The target is an excisionase family DNA binding protein from Serinibacter salmoneus, possibly a single domain of it: MIMSAVPHETALLSEPPTPALPVLLTYTQVADYLGVHTRTVTRLVASGELTAVCLSGGTRRITESAVVEMLERAEVAR

The starting binder is a 124-residue nanobody (VHH): QVQLQESGGGLVQAGGSLRLSCAASGRTSSTYTMGWFRQAPGKEREFVAAINWDDGATYDADSVKGRFAISRDNAKNTVYLQMNSLKPEDTAVYYCAALILSIRRSPLTREQYWGQGTQVTVSS

The two are predicted to dock like this:
């Protein structure tokens, strides 16, 4: 059972747990995590493969869940 | 481990202001985000505001937008919540939270820490 901190890979099957601070990553942070250039992240967002959100003031960010979901789709498609 | 110590709560009349502080100690060099939640009696703990450690981007809940401002002092590992135009419905225990995120690990790992809370009471 997920009680306080939620591991992403072990079973977020039904209910979100305790409230969490938002995890919103810059394009650069995502590029660093994936080992790619930032223009690759921009391309993934433009293609819809990676979902970005727009904050107040026009700043764009990528949710942690969007990165995890993209990676999970790539893994399943093998 | 990260320890969080809130201060600055108290009793204030509606329309007034308070400034909350949250000092972080311990292994704070990898703190990713700090912020505030609040919990009124009988209600769920709700997000108020957060600030990203790396670039200072801020996030506000709609209920406090324009009235509260979050800021930080990196040298002191401290975040502040400036609360203006306070209303009785802002009455709650305010909790500081810190999120440590390891971006370089697969999967992403995160640990979130809480302070003990500070009471804010807004009288009409």
């Amino acid at each position: 059972m997920i009680m306080s901190a939620v591991p992403h890979e072990t079973a977020l099957l039904s209910e979100p747990p305790t409230p969490a601070l938002p995890v919103l990553l810059t394009y650069t942070q995502v590029a660093d995590y994936l080992g790619v250039h930032t223009r690759t992240v921009t391309r993934l967002v433009a293609s819809g493969e990676l979902t970005a959100v727009c904050l107040s003031g026009g700043t764009r960010r990528i949710t942690e869940s969007a990165v995890v979901e993209m990676l999970e789709r790539a893994e399943v498609a093998r | 481990q990260v320890q969080l110590q809130e201060s600055g709560g108290g009793l204030v009349q509606a329309g007034g202001s308070l400034r909350l502080s949250c000092a972080a100690s311990g292994r704070t060099s990898s703190t990713y985000t700090m912020g505030w939640f609040r919990q009124a009696p009988g209600k769920e703990r709700e997000f108020v505001a957060a600030i990203n450690w790396d670039d200072g981007a801020t996030y506000d809940a709609d209920s406090v937008k324009g009235r509260f401002a979050i800021s930080r002092d990196n040298a002191k590992n401290t975040v502040y919540l400036q609360m203006n135009s306070l209303k009785p419905e802002d009455t709650a225990v305010y909790y500081c939270a810190a999120l440590i995120l390891s971006i370089r690990r697969s999967p992403l790992t995160r640990e979130q820490y809480w302070g003990q809370g500070t009471q804010v009471t807004v009288s009409s």

Numbering is sequential along each chain, without an antibody scheme. The site on the target comprises a largely hydrophobic loop from Pro19 to Thr26, helical residues Gln29, Asp32, Tyr33 and Glu64, loop residue Gly35, and strand residues Leu55, Ser56, Thr59 and Arg61.

All structures and effects on binding here are computed, and none has been tested experimentally. Each trial mutates the best design so far, called the template. The first template is the starting nanobody, which cannot be placed reliably on the target.

## Trial 1: Gly35→Ser and Ala57→Pro

Introduced into the template, Gly35→Ser in CDR1 and Ala57→Pro in CDR2 produce a predicted loss in binding. Neither design has a dependable pose, so contacts cannot explain the result, and the template stays.

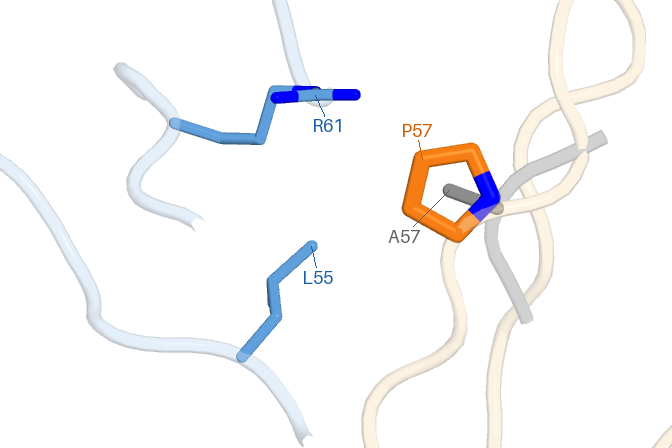
Ala57→Pro with target Leu55 and Arg61, showing the old side chain in gray, the new one in orange and target residues in blue. Here and below, any dashes link polar atoms that lie close in one sampled model; a bond that most other predictions lack is treated as absent in the text.

## Trial 2: Gly35→Asn and Leu99→Val

The variant with Gly35→Asn in CDR1 and Leu99→Val in CDR3 is set against the template, and its modeled binding is inferior. There is still no trustworthy interface to interpret, and both mutations are dropped.

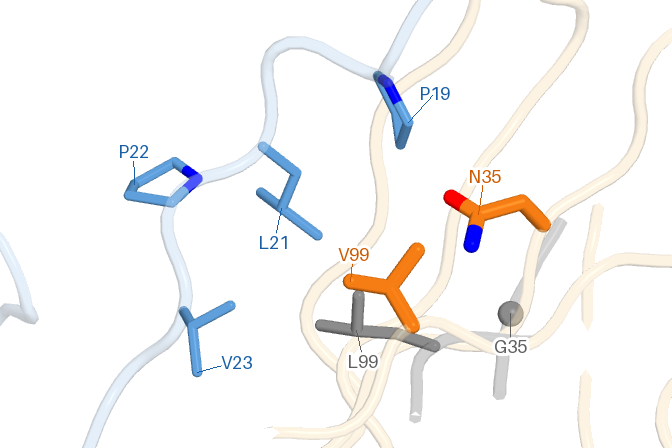
Leu99→Val and Gly35→Asn with target Pro19, Leu21, Pro22 and Val23.

## Trial 3: Thr31→Ile and Asn52→Glu

The complex bearing Thr31→Ile in CDR1 and Asn52→Glu in CDR2 is predicted to be far tighter than the template's. A credible pose now emerges, with Glu52 grazing target Leu24 and Leu55 and Ile31 making no persistent contact. Such light contact does not explain so large a gain, and neither mutation can be credited alone. Both enter the template.

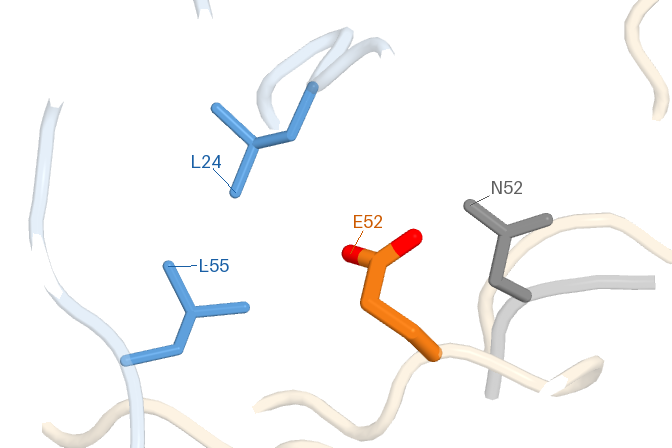
Asn52→Glu with target Leu24 and Leu55.

## Trial 4: Leu108→Asn and Arg110→Lys

Consider Leu108→Asn and Arg110→Lys in CDR3, which greatly worsen predicted binding. Leu108 rests against target Glu64, whereas Asn108 has no stable partner. Lys110 keeps arginine's salt bridge to Glu64 but loses its packing on target Val23. Elsewhere, packing is lost at target Gln29 and Val23 and gained at Leu21 and Leu24. Preserving the charge seems insufficient when nonpolar contact falls away. The template stays.

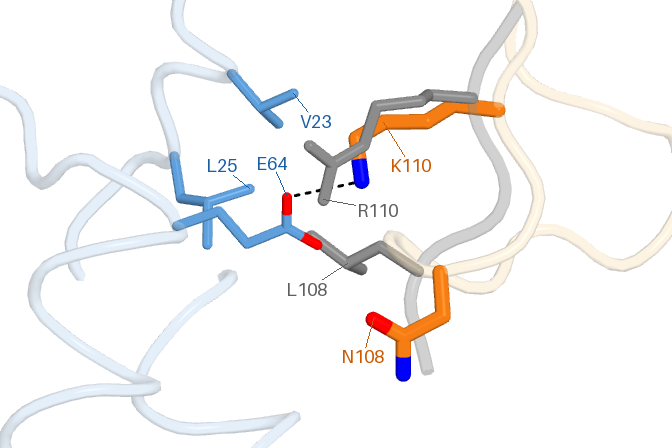
Arg110→Lys and Leu108→Asn with target Val23, Leu25 and Glu64.

## Trial 5: Ile103→Val and Pro107→Ser

Placed in the template's CDR3, Ile103→Val and Pro107→Ser produce a computed gain in binding. Val103 keeps isoleucine's contact with target Gln29 and adds Tyr33, which Ser107, unlike the proline, also brushes. Binder Ser106 trades packing on Tyr33 for a backbone-to-backbone hydrogen bond with it, and binder Arg105 settles against target Gly35. Binder Arg110 and Trp114 lose their packing on target Val23 and Thr18, respectively. Removing the rigid proline may let the loop adjust its backbone. Both mutations carry forward.

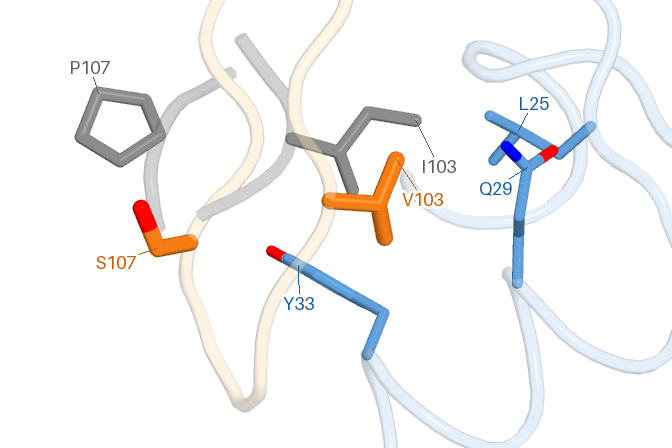
Ile103→Val and Pro107→Ser with target Leu25, Gln29 and Tyr33.

## Trial 6: Arg105→Tyr and Arg110→Leu

Set against the template, the CDR3 variant with Arg105→Tyr and Arg110→Leu has far inferior predicted binding. In the template, Arg105 lies against target Gly35 and Arg110 pairs with target Glu64, while the variant has no reliable pose. Leucine cannot form that salt bridge, a plausible cause, though Tyr105 may contribute. Neither is kept.

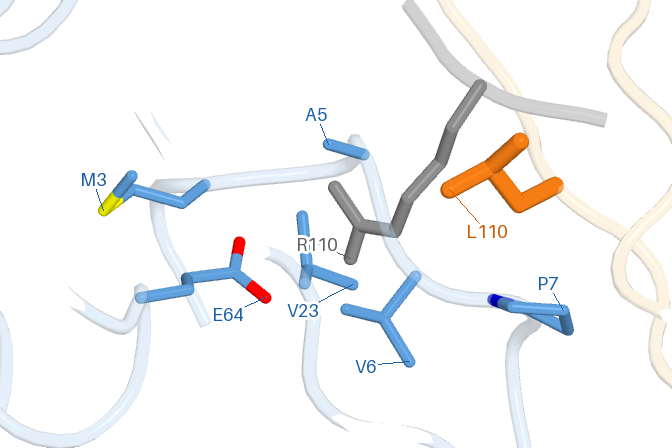
Arg110→Leu with target residues including Val23 and Glu64.

## Trial 7: Ala97→Asp and Ser107→Asn

With Ala97→Asp and Ser107→Asn in CDR3, the complex is expected to be much looser. The template's Ala97 sits against target Leu21, and its Ser107 only skims target Tyr33. The variant cannot be placed confidently, perhaps because burying a carboxylate against leucine costs hydration and offers no charge partner. Both mutations are discarded.

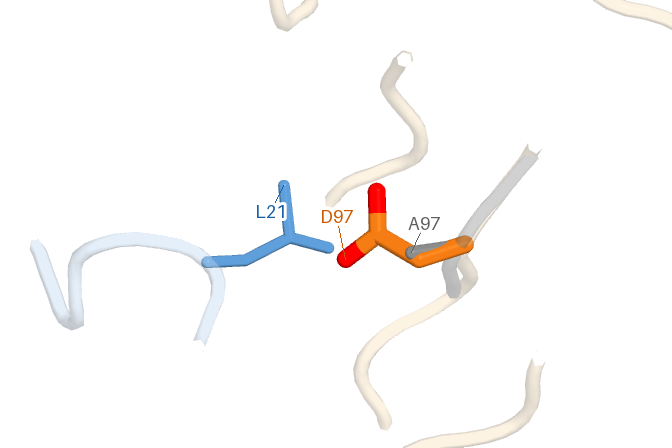
Ala97→Asp with target Leu21, the variant overlaid on the template's pose.

## Trial 8: Met34→Phe and Leu101→Phe

Take Met34→Phe in CDR1 and Leu101→Phe in CDR3, which worsen modeled binding. Binder position 34 only grazes target Leu21 either way. Phe101 retains leucine's contact with target Val23 and reaches Leu25, but binder Leu108 loses its own contact there. The ring may simply displace a neighbor. Despite a new salt bridge from binder Asp54 to target Arg61, the template stays ahead.

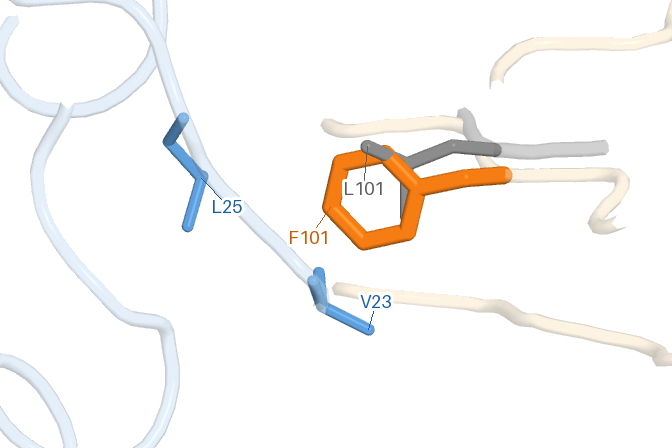
Leu101→Phe with target Val23 and Leu25.

## Trial 9: Glu52→Met and Thr58→Ser

Introduced into CDR2, Glu52→Met and Thr58→Ser produce essentially no net change in predicted binding. In the current template, Glu52 packs against target Leu55 and Arg61 and forms a salt bridge with the latter. Met52 instead lies against target Leu24 and Leu55, so hydrophobic contact may offset the lost charge pair. Ser58 retains a hydroxyl and all of threonine's hydrogen bonds to target Ser56. The template is unchanged.

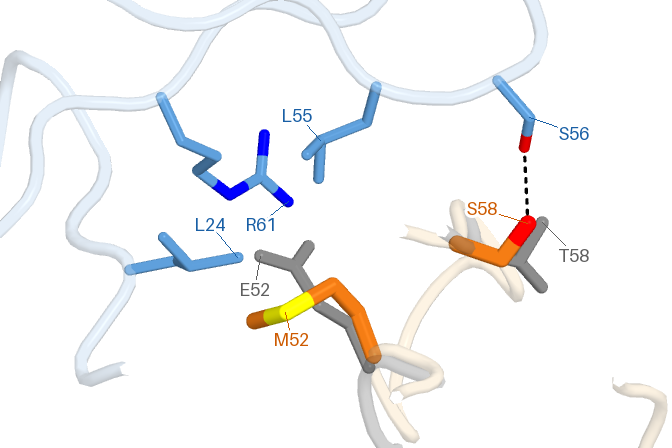
Glu52→Met and Thr58→Ser with target Leu24, Leu55, Ser56 and Arg61.

## Trial 10: Glu52→Asn and Ala57→Ser

The CDR2 variant with Glu52→Asn and Ala57→Ser is compared with the template, and its computed binding is about the same. Asn52 still touches target Arg61 but gives up the salt bridge and the Leu55 contact. Ser57 packs on target Leu55 and Thr59 as alanine does. Arg61 gains a hydrogen bond from binder Tyr32 and a salt bridge from binder Asp54, which may compensate. Neither mutation is adopted.

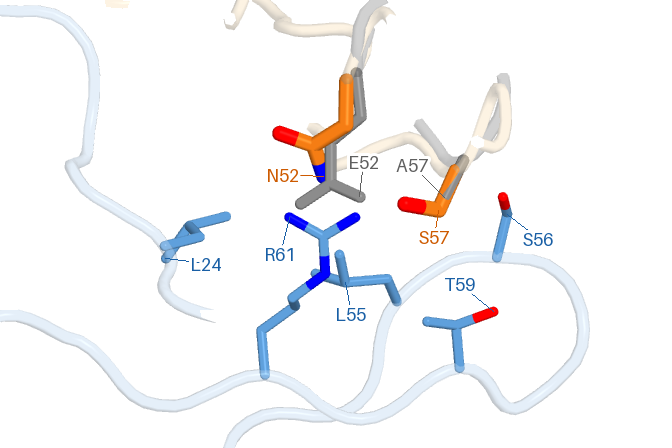
Ala57→Ser and Glu52→Asn with target Leu24, Leu55, Ser56, Thr59 and Arg61.

## Trial 11: Gly35→Lys and Ser107→Arg

The binder bearing Gly35→Lys in CDR1 and Ser107→Arg in CDR3 is predicted to form a far looser complex. The original residues lightly touch target Leu21 and Tyr33, respectively, and the variant has no convincing pose. Long, charged side chains may fit poorly there, particularly lysine beside Leu21. The template stands.

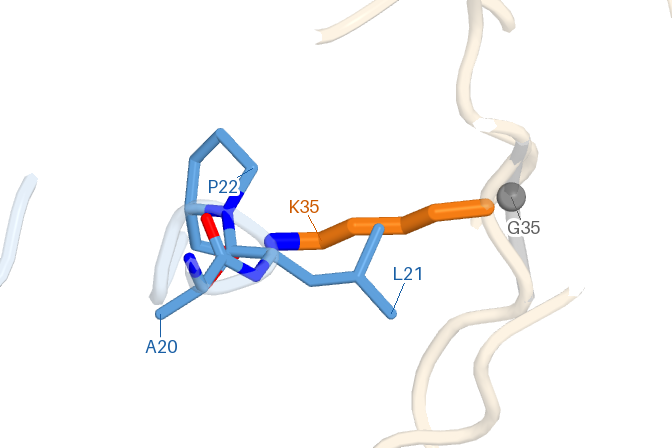
Gly35→Lys with target Ala20, Leu21 and Pro22, the variant overlaid on the template's pose.

## Trial 12: Ala97→Phe and Arg110→Leu

Consider Ala97→Phe and Arg110→Leu in CDR3, which sharply worsen predicted binding. The pose again becomes uncertain. Phenylalanine may be too large for the space where alanine meets target Leu21, and leucine cannot replace arginine's salt bridge to target Glu64. Either could account for the loss, and both are dropped.

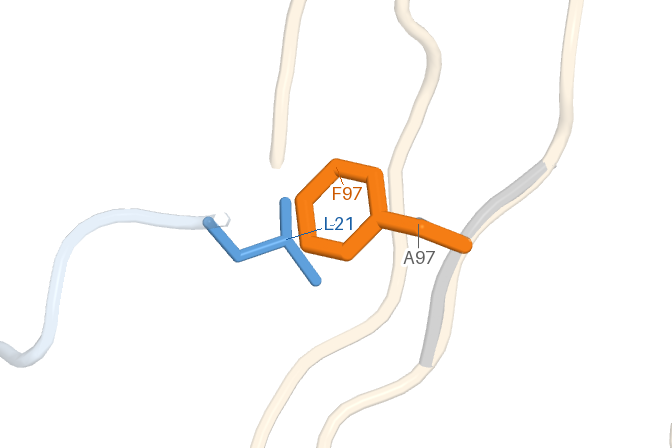
Ala97→Phe with target Leu21, the variant overlaid on the template's pose.

## Trial 13: Tyr32→Arg and Tyr59→Leu

Added to the template, Tyr32→Arg in CDR1 and Tyr59→Leu in CDR2 produce a modeled loss in binding. Arg32 preserves the hydrogen bonds to target Gln29 and the Leu24 backbone, but loses tyrosine's packing on Gln29 and puts positive charge near target Arg61. Leu59 still contacts target Pro22 and Leu55 but misses Leu24, which binder Glu52 picks up. Binder Val103 also leaves target Tyr33. Repulsion and reduced packing are both plausible causes, and neither mutation is kept.

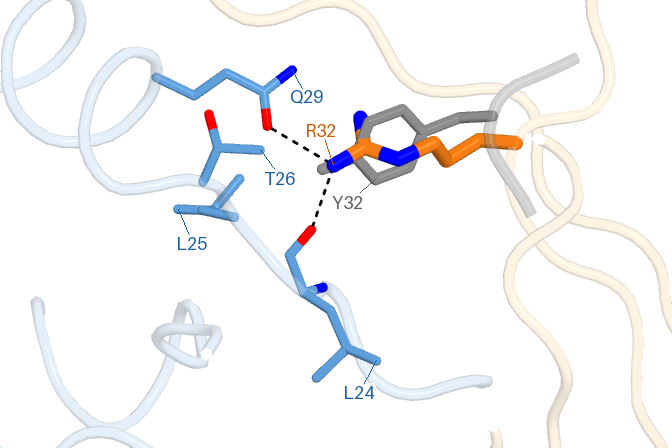
Tyr32→Arg with target Leu24, Leu25, Thr26 and Gln29.

## Trial 14: Leu101→Phe and Ser107→Gln

Against the template, the CDR3 variant with Leu101→Phe and Ser107→Gln shows inferior predicted binding. Gln107 skims target Tyr33 just as serine does. Phe101 again contacts target Leu25 as well as Val23, while binder Leu108 loses Leu25. Seeing this exchange with a different companion mutation strengthens the suspicion that the ring crowds its neighbor. The template stays.

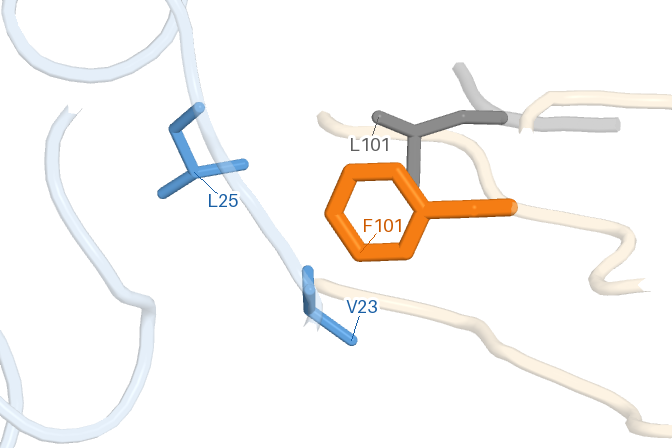
Leu101→Phe with target Val23 and Leu25.

## Trial 15: Glu52→Asn and Ser107→Pro

With the reversions Glu52→Asn in CDR2 and Ser107→Pro in CDR3, the complex is expected to be far looser. Asn52 retains only packing on target Arg61, and Pro107 loses serine's light touch on target Tyr33. Binder Ser106 loses its backbone hydrogen bond to Tyr33, and binder Arg105 leaves target Gly35. Since Asn52 is tolerated in trial 10, proline's backbone restriction is the likelier cause. Both reversions are rejected.

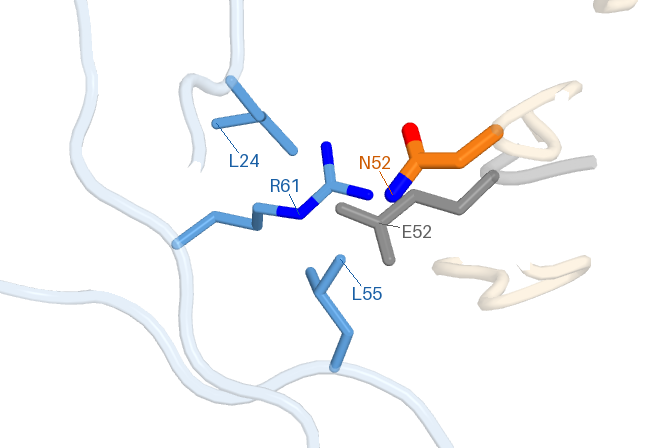
Glu52→Asn with target Leu24, Leu55 and Arg61.

## Trial 16: Gly56→Tyr and Thr58→Leu

Take Gly56→Tyr and Thr58→Leu in CDR2, which worsen computed binding. Tyr56 loses glycine's faint contact with target Ser56. Leu58 merely brushes target Leu55 and Ser56, losing all of threonine's hydrogen bonds, including those through the backbone. Binder Ala57 also leaves target Leu55 and Thr59, suggesting that the bulkier segment pulls away from the strand. The template is retained.

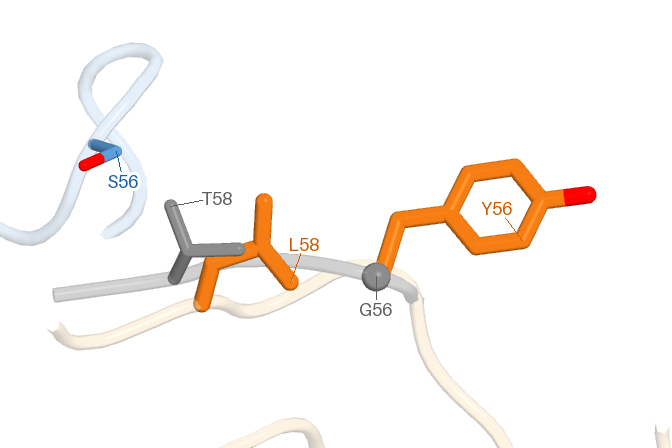
Thr58→Leu and Gly56→Tyr with target Ser56.

## Trial 17: Trp53→Ile and Tyr113→Arg

Introduced into the template, Trp53→Ile in CDR2 and Tyr113→Arg in CDR3 produce a predicted gain in binding. Neither position contacts the target consistently, before or after, but binder framework residue Phe47 now packs against target Leu21. The effect may be indirect, and the contacts do not reveal which mutation is responsible. Both are kept.

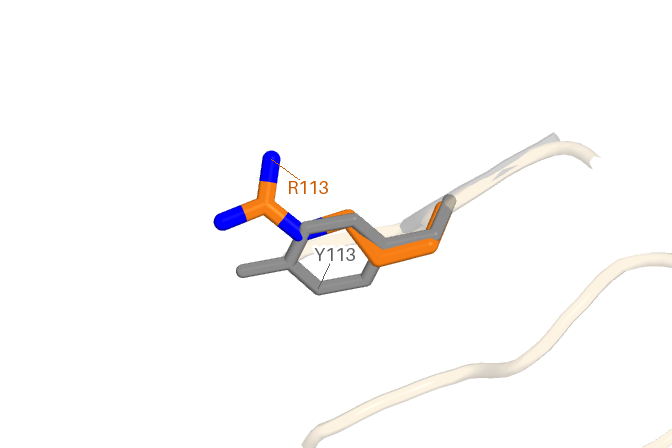
Tyr113→Arg, with no target residue near enough to be drawn.

## The resulting design

The best design carries Thr31→Ile, Asn52→Glu, Trp53→Ile, Ile103→Val, Pro107→Ser and Tyr113→Arg: QVQLQESGGGLVQAGGSLRLSCAASGRTSSIYTMGWFRQAPGKEREFVAAIEIDDGATYDADSVKGRFAISRDNAKNTVYLQMNSLKPEDTAVYYCAALILSVRRSSLTREQRWGQGTQVTVSS

Its predicted binding is far better than the starting nanobody's, and confidence in its modeled interface is moderate.

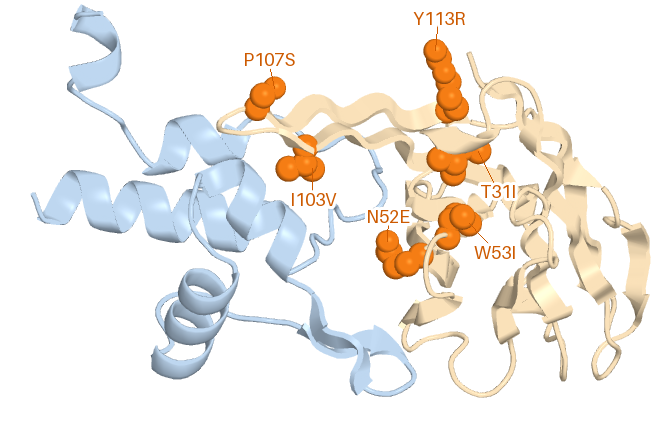
The final complex, with the target in pale blue, the binder in pale orange and side chains that differ from the start as orange spheres.

The predictions favor a close hydrophobic fit around target Leu21, supplied by binder Thr33, Phe37, Phe47, Ala97 and Leu99. Along the same target loop, binder Arg45 and Trp114 cover Pro19, Tyr59 covers Pro22 and Leu24, and Leu101 meets Val23. Binder Tyr32 and Gln112 hydrogen-bond to the loop's backbone.

At the target's strand, they favor small CDR2 residues at 56 to 58, with threonine or serine at 58 to bond with target Ser56. Binder position 52 appears tolerant, and in the final model it is binder Asp55 that pairs with target Arg61. At the helices, they favor aliphatic binder residues Val103 and Leu108, Arg110 opposite target Glu64, and serine at 107, which seems to let the Ser106 backbone bond to target Tyr33.

Because the mutations come in pairs, the cautions are inferences. In the binder, the predictions disfavor bulk or charge at 35 and 97, positive charge at 32, large residues at 56 and 58, phenylalanine at 101, proline at 107, and giving up Leu108 or Arg110.